# Designing a minibinder for an SCP2 domain-containing protein

The target is an SCP2 domain-containing protein from Anaerolineae.

Target sequence: MRPRTCAQAIEGMALSLDPEQAGDMETVIQFHVSGEGGGEWYLTIQDGQCRCERGVAAKPALTITTPADVWLAIARKELSGAMALMTGKYKAQGKMGLLLKMDKIFSRPLTEADVAARGWLEE

Starting binder sequence: DFEEALRIMKRVKHGEIREAFDKVLSQYERLKKNPNSEDDLEEIEDLEELIIIFAELYLEFVRRRSQ

All structures and outcomes here are a model's predictions, plausible but never measured.

## The binder's third helix and its neighbours

The first candidate edits the binder's Phe21 to Leu, Glu43 to Thr and Asp46 to Gly. Phe21 rests on target Met86. Glu43 lies against target Lys95 and hydrogen bonds to the backbone of Met96 and Gly97, while Asp46 covers target Gly97 and forms a salt bridge with Lys101. Is this likely to hurt the interaction?

Yes, badly: the model cannot place the binder reliably, so the starting sequence remains the working design. Shortening both acidic side chains probably removes polar anchors, and glycine may loosen the helix.

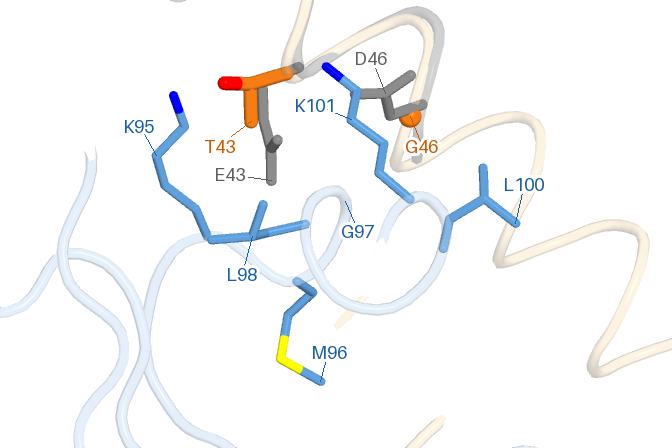
Glu43 to Thr and Asp46 to Gly on the earlier pose near target Lys95 to Lys101, with old side chains gray, new ones orange and target residues blue. Throughout, dashed lines are the polar contacts of just the one model drawn; the text goes by what most predictions agree on, which may be fewer bonds.

Binder Glu49 lies against target Leu100, and binder Leu57 against target Ala82, Met83 and Met86. How do Glu49 to Asn and Leu57 to Val change affinity?

They probably lower it. Both new residues keep their partners, but other contacts shift, and binder Glu19 loses its salt bridge with target Lys91. Asparagine and valine both suit helices less well, which may contribute.

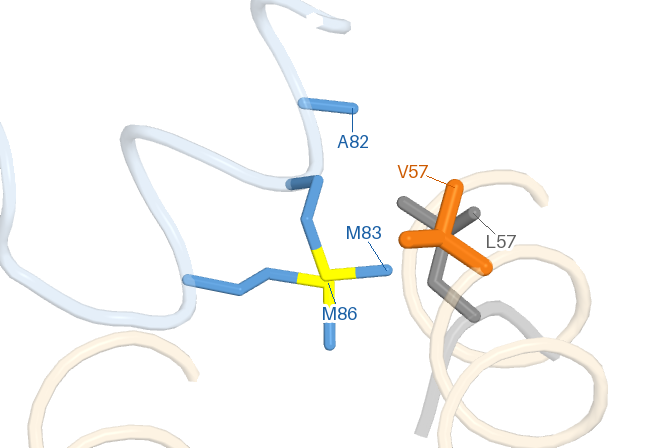
Leu57 to Val beside target Ala82, Met83 and Met86.

Binder Glu16 grazes target Met86, Thr87 and Gly88, while binder Phe54 sits on target Leu85 and Met86. Do Glu16 to Asp and Phe54 to Tyr make a better or a worse binder?

A worse one, by prediction. Tyr54 keeps the same partners, but the salt bridges to target Lys91 and Lys101 disappear. The added hydroxyl may fit poorly on this greasy patch, though Asp16 could share the blame.

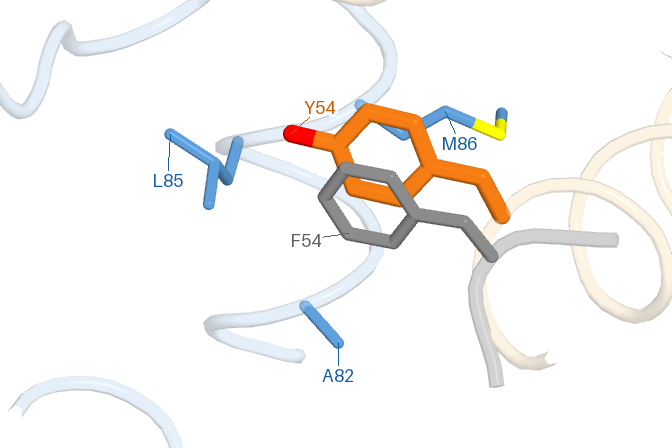
Phe54 to Tyr beside target Ala82, Leu85 and Met86.

Binder Leu50 contacts target Met96, binder Ile53 brushes target Leu100, and binder Leu57 meets target Ala82, Met83 and Met86. Should you prioritize Leu50 to Ile, Ile53 to Leu and Leu57 to Glu?

No, predicted binding falls sharply. Ile50 adds target Leu100 and Leu53 reaches target Ala82, but Glu57 brings a charge against target Ala82 and Met86. Holding a carboxylate among nonpolar groups is a plausible cost.

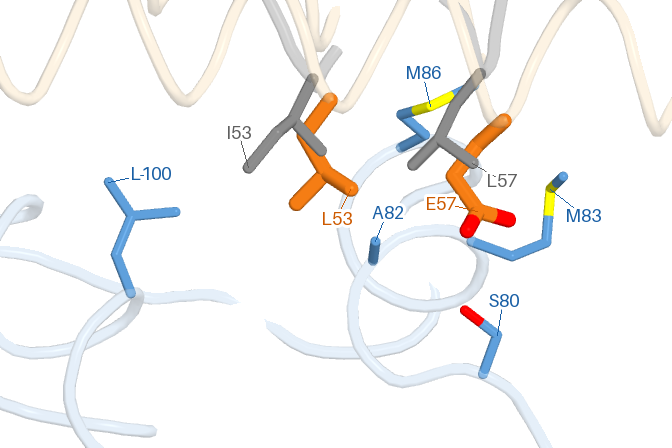
Leu57 to Glu and Ile53 to Leu near target Ala82, Met83, Met86 and Leu100.

## Target Met86 and Lys101

Binder Ala20 touches target Met86, which binder Leu57 also contacts along with target Ala82 and Met83. Would you regret ordering Ala20 to Ser with Leu57 to Gly?

No, predicted binding improves, and this becomes the working design. Ser20 stays against target Met86 and hydrogen bonds to the backbone of Leu85 and Met86, while Gly57 hardly reaches the target. The new bonds probably outweigh the lost packing, which includes binder Phe21 on target Met86. Removing the leucine may also let the helices settle differently.

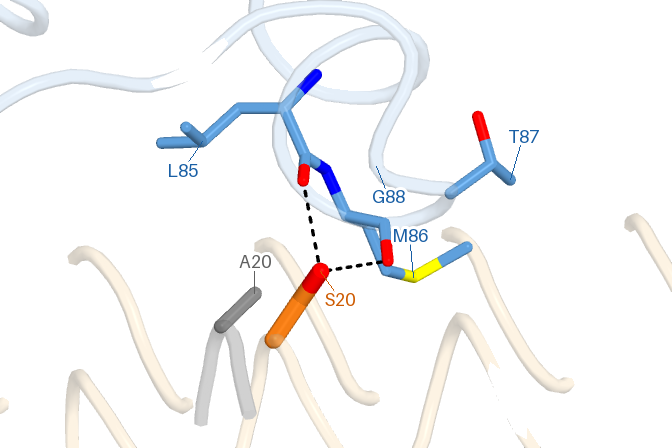
Ala20 to Ser beside target Leu85, Met86, Thr87 and Gly88.

Binder Gln27 hydrogen bonds to the backbone of target Gly94, and binder Asp46 covers target Gly97 while pairing with Lys101. Do Gln27 to Asn and Asp46 to Leu improve or worsen binding?

They are predicted to improve it, and both are carried forward. Asn27 only skims target Gly94 and Met96 in this model, while Leu46 spreads across target Gly97, Leu100 and Lys101. Lysine has a long hydrocarbon stem, so nonpolar contact here may repay the lost salt bridge.

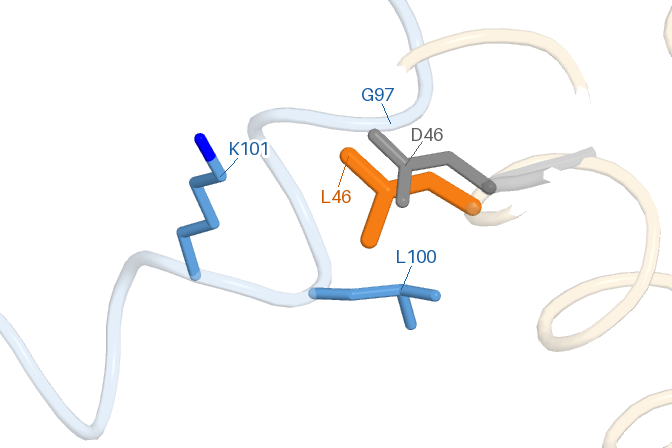
Asp46 to Leu beside target Gly97, Leu100 and Lys101.

## The rim of the Met86 patch

Binder Glu16 lightly touches target Met86 and Thr87, binder Asp39 grazes target Lys95, and binder Ile53 skims target Ala82, Met83 and Leu100. Are Glu16 to Leu, Asp39 to Val and Ile53 to Leu likely to hurt?

Yes, severely in the prediction, which finds no dependable binding arrangement. Such light contacts do not explain so large a loss, although removing two acids may weaken attraction to this lysine-bearing face.

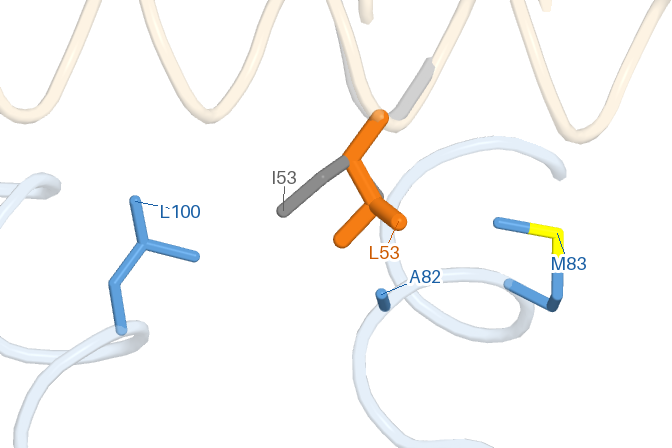
Ile53 to Leu on the earlier pose near target Ala82, Met83 and Leu100.

Binder Ser20 bonds to the backbone of target Leu85 and Met86, while binder Glu16 and Tyr58 sit at the fringe of target Met86. How do Glu16 to Leu, Ser20 to Phe and Tyr58 to Ala change affinity?

They probably lower it a great deal. Leu16 meets target Thr87, and Phe20 covers target Leu85, Met86 and Met96, but serine's hydrogen bonds are gone. The added nonpolar contact apparently cannot make up for leaving backbone groups without their partner.

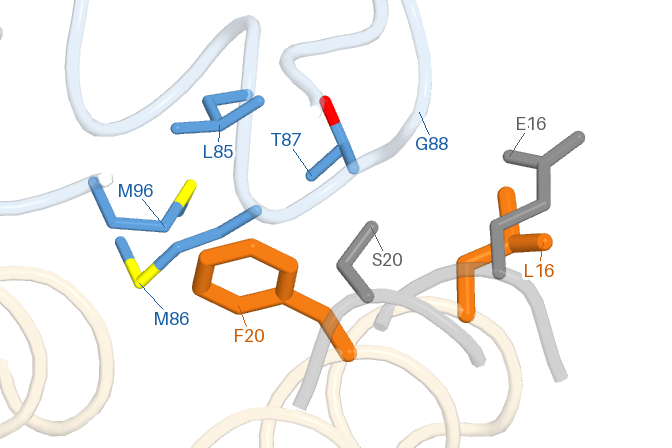
Ser20 to Phe and Glu16 to Leu near target Leu85, Met86, Thr87 and Met96.

Binder Glu19 now only brushes target Lys91, next to binder Ser20 and its bonds to target Leu85 and Met86. Do Glu19 to Gln and Ser20 to Ile give a better or a worse binder?

The model expects a worse one. Gln19 makes no lasting contact, and Ile20 leans on target Leu85 and Met86 without hydrogen bonding. As with phenylalanine, the result suggests that position 20 is better served by a small hydroxyl than by bulk.

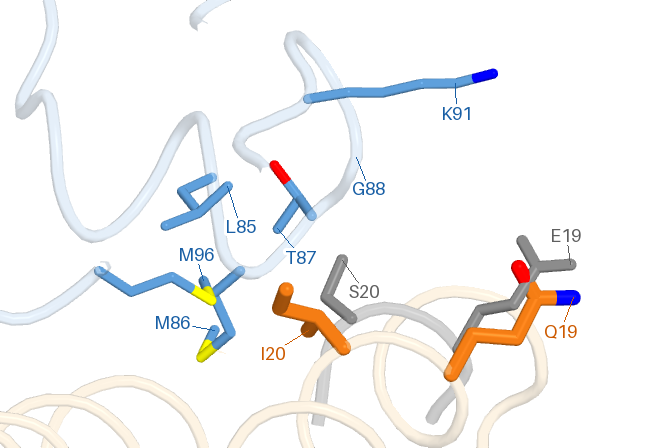
Ser20 to Ile and Glu19 to Gln near target Leu85, Met86 and Lys91.

Binder Ile53 skims target Ala82, Met83 and Leu100, and binder Tyr58 grazes target Met86. Should Ile53 to Leu with Tyr58 to Ile be a priority?

No, computed binding falls. Leu53 settles on target Ala82, Ile58 meets target Met86, and binder Glu16 gains a salt bridge with target Lys91, so the contacts do not explain the decline. Leu53 has accompanied a loss each time, though never alone.

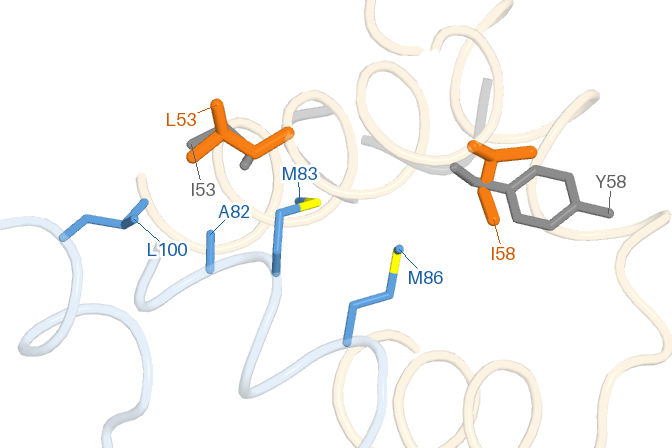
Ile53 to Leu and Tyr58 to Ile near target Ala82, Met83, Met86 and Leu100.

## Across the binder's two contact helices

Binder Leu46 covers target Gly97, Leu100 and Lys101, binder Leu50 now rests on target Leu100, and binder Phe54 on target Leu85 and Met86. Would you regret ordering Leu46 to Tyr, Leu50 to Met and Phe54 to Ser?

Probably: predicted binding is far worse, with no trustworthy placement of the binder. Serine gives up a large nonpolar surface, and tyrosine may be too bulky where leucine fits.

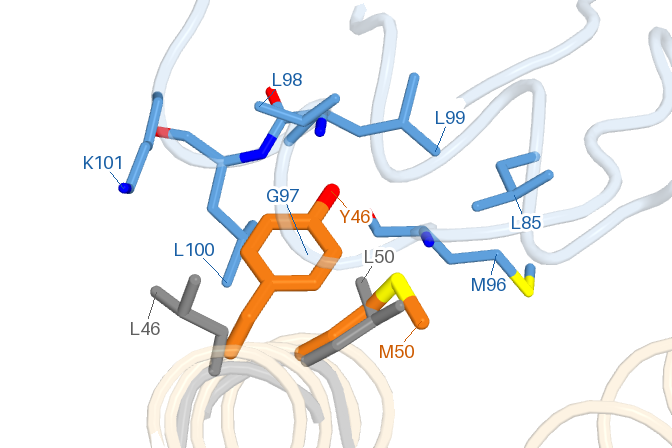
Leu46 to Tyr and Leu50 to Met on the earlier pose near target Leu85, Met96, Gly97, Leu100 and Lys101.

Binder Glu43 lies along target Lys95 and bonds to the backbone of Met96 and Gly97, while binder Leu50 contacts target Leu100. Do Glu43 to Pro and Leu50 to Glu improve or worsen binding?

They worsen it greatly in the model, which no longer settles on a complex. Proline cannot make those side-chain hydrogen bonds and tends to disrupt helices, while Glu50 would press a charge against a nonpolar surface. Either could be enough.

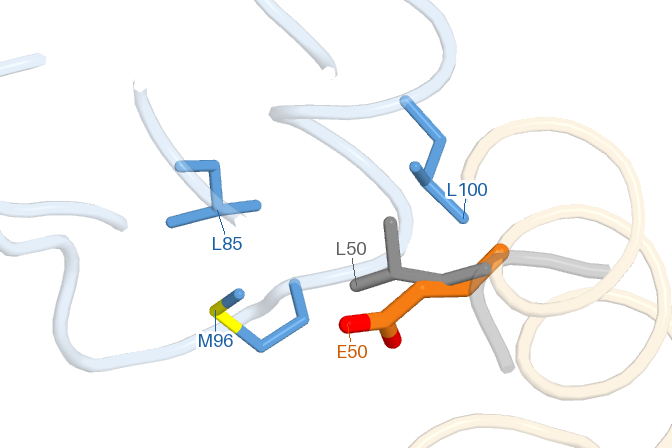
Leu50 to Glu near target Leu85, Met96 and Leu100.

Binder Ile17 sits on target Met86 and Thr87, whereas binder Leu59 and Phe61 have no persistent target contact in the working design. Are Ile17 to Val, Leu59 to Glu and Phe61 to Met likely to hurt?

No, they should actually help, and all three join the working design. Val17 keeps both partners, Met61 brushes the same pair, and Glu59 stays off the target. Binder Glu16 gains a salt bridge with target Lys91, and binder Tyr58 closes onto target Met86. A small adjustment in fit may be responsible, but no single edit can take the credit.

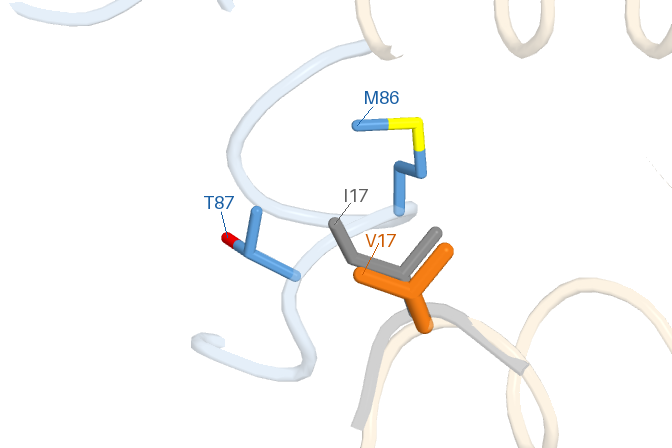
Ile17 to Val beside target Met86 and Thr87.

Binder Val24 rests against target Met96, and binder Leu50 against target Leu100. How do Val24 to Gln and Leu50 to Ile change affinity?

They probably reduce it steeply, and the binder's position becomes uncertain. Glutamine brings a longer, polar side chain to a nonpolar contact, and isoleucine branches closer to the backbone than leucine. Both may disturb a close fit.

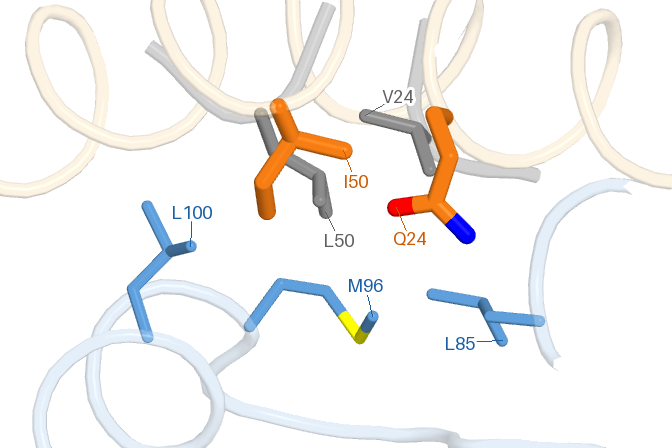
Leu50 to Ile and Val24 to Gln near target Leu85, Met96 and Leu100.

Binder Glu43 holds the backbone of target Met96 and Gly97, binder Phe54 covers target Leu85 and Met86, and binder Tyr58 also contacts target Met86. Do Glu43 to Tyr, Phe54 to Ile and Tyr58 to Gly make a better or a worse binder?

A much worse one is predicted, without a credible docked structure. The edits remove the carboxylate and both rings around target Met86, probably weakening both ends of the interface together.

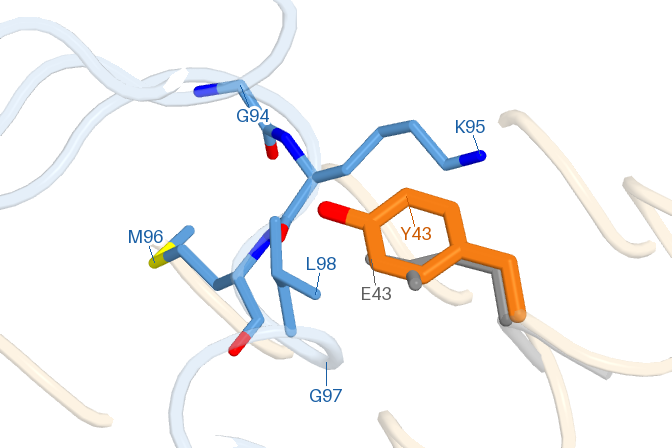
Glu43 to Tyr on the earlier pose near target Gly94, Lys95, Met96 and Gly97.

In the current working design, binder Asn27 hydrogen bonds to the backbone of target Gly94. Binder Asp39 has no regular partner, and binder Ile53 skims target Ala82, Met83 and Leu100. Should you prioritize Asn27 to Tyr, Asp39 to Tyr and Ile53 to Pro?

No, expected binding drops heavily, and the model cannot position the binder with confidence. Proline likely distorts the middle of the third helix, and tyrosine may not reproduce asparagine's bond.

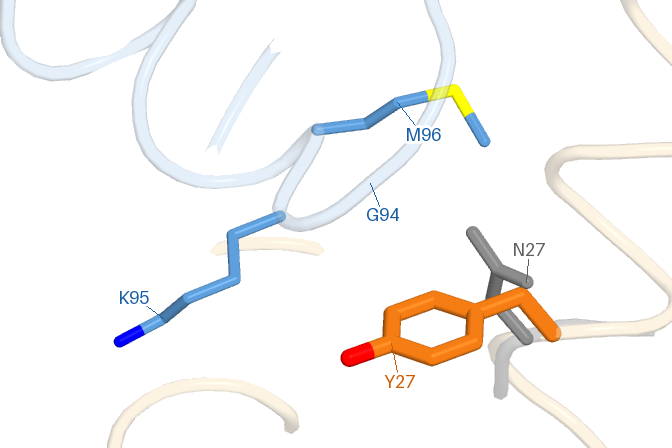
Asn27 to Tyr on the earlier pose near target Gly94, Lys95 and Met96.

Binder Leu50 contacts target Leu100, and binder Gly57 lies just within reach of target Met83 and Met86. Would you regret ordering Leu50 to Trp with Gly57 to Val?

Probably, as predicted binding gets far worse. Trp50 reaches target Leu85, Met96, Leu99 and Leu100 and bonds to the Met96 backbone, while Val57 meets target Met83 and Met86. However, binder Ser20 loses both its hydrogen bond and its packing with target Met86. The added bulk may wedge the partners apart there.

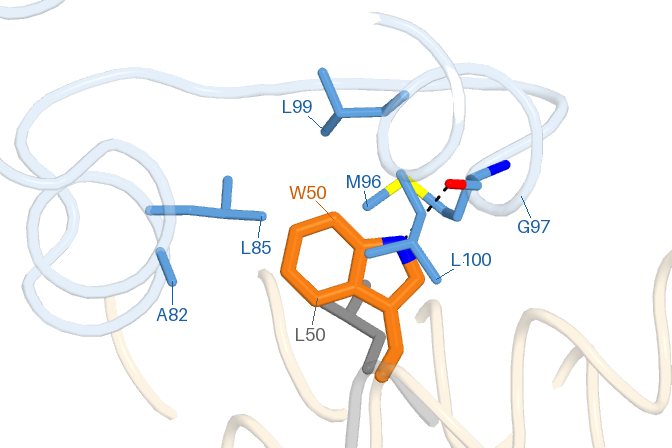
Leu50 to Trp near target Leu85, Met96, Leu99 and Leu100.

## The margins of the interface

Binder Asn36, in a loop, and binder Glu48, in the third helix, have no steady partners on the target. Do Asn36 to Lys and Glu48 to Arg improve or worsen binding?

Neither; the prediction looks neutral, and the working design is kept. Both new side chains also stay clear of the target, which probably explains why the added positive charge is tolerated.

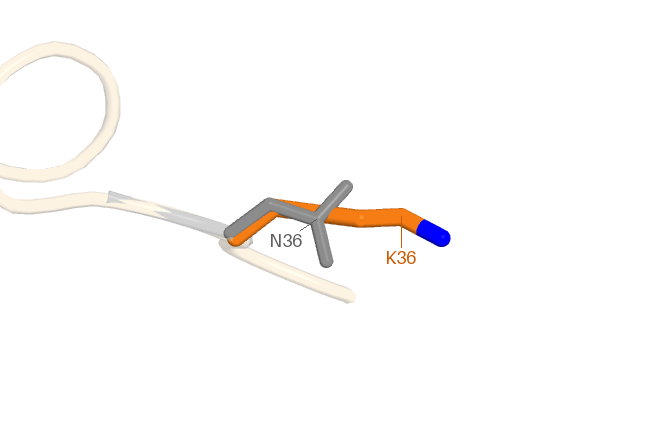
Asn36 to Lys, with no target residue close enough to be drawn.

Binder Val17 contacts target Met86 and Thr87, binder Asp39 has no lasting contact, and binder Glu49 lies against target Leu100. Are Val17 to Ile, Asp39 to Asn and Glu49 to Met likely to hurt?

No, the interaction probably stays about the same, and the edits are not adopted. Ile17 and Met49 keep the same partners, and Asn39 remains free. This suggests that valine at 17 was not essential to the earlier gain, and that position 49 needs no charge.

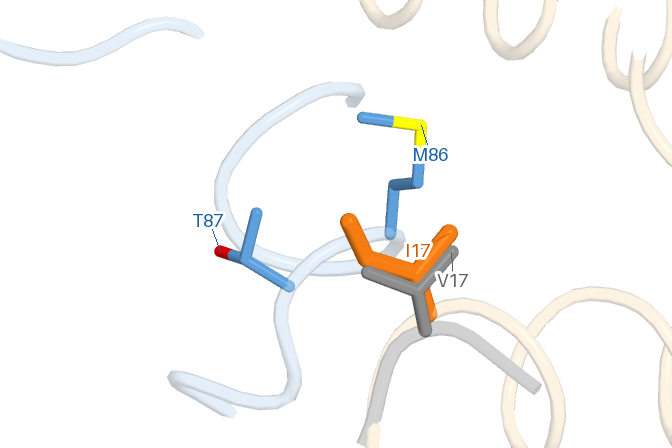
Val17 to Ile beside target Met86 and Thr87.

## What this target wants from a binder

The best design combines Ile17 to Val, Ala20 to Ser, Gln27 to Asn, Asp46 to Leu, Leu57 to Gly, Leu59 to Glu and Phe61 to Met. It is predicted to bind far better than the start, with a confidently modelled interface.

Final binder sequence: DFEEALRIMKRVKHGEVRESFDKVLSNYERLKKNPNSEDDLEEIELLEELIIIFAEGYEEMVRRRSQ

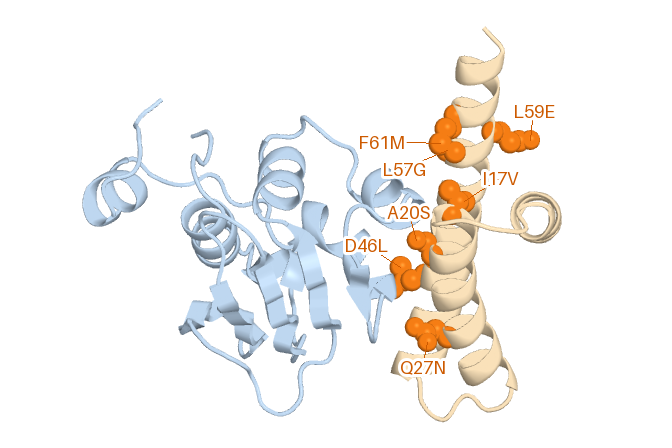
The final complex, with the target pale blue, the binder pale orange and side chains that differ from the start as orange spheres.

The predictions favor well-fitted nonpolar side chains over two target patches. Around target Leu85 and Met86, the binder uses Phe54, Tyr58 and valine or isoleucine at 17, and has room for glycine at 57. Along target Met96 to Lys101, it uses Val24, Leu46, Leu47 and Leu50.

They also favor polar side chains that reach the target's backbone: binder Ser20 to target Leu85 and Met86, binder Asn27 to target Gly94, and binder Glu43 to target Met96 and Gly97. At the edges, binder Glu16 and Glu42 pair with target Lys91 and Lys101.

Because the edits came in groups, individual preferences remain inferences. Still, every candidate that replaces binder Glu43, Leu50 or Phe54 is predicted to bind worse. The predictions also argue against bulk at binder position 20, charges on the nonpolar patches and proline in the third helix, even when a candidate appears to gain contacts.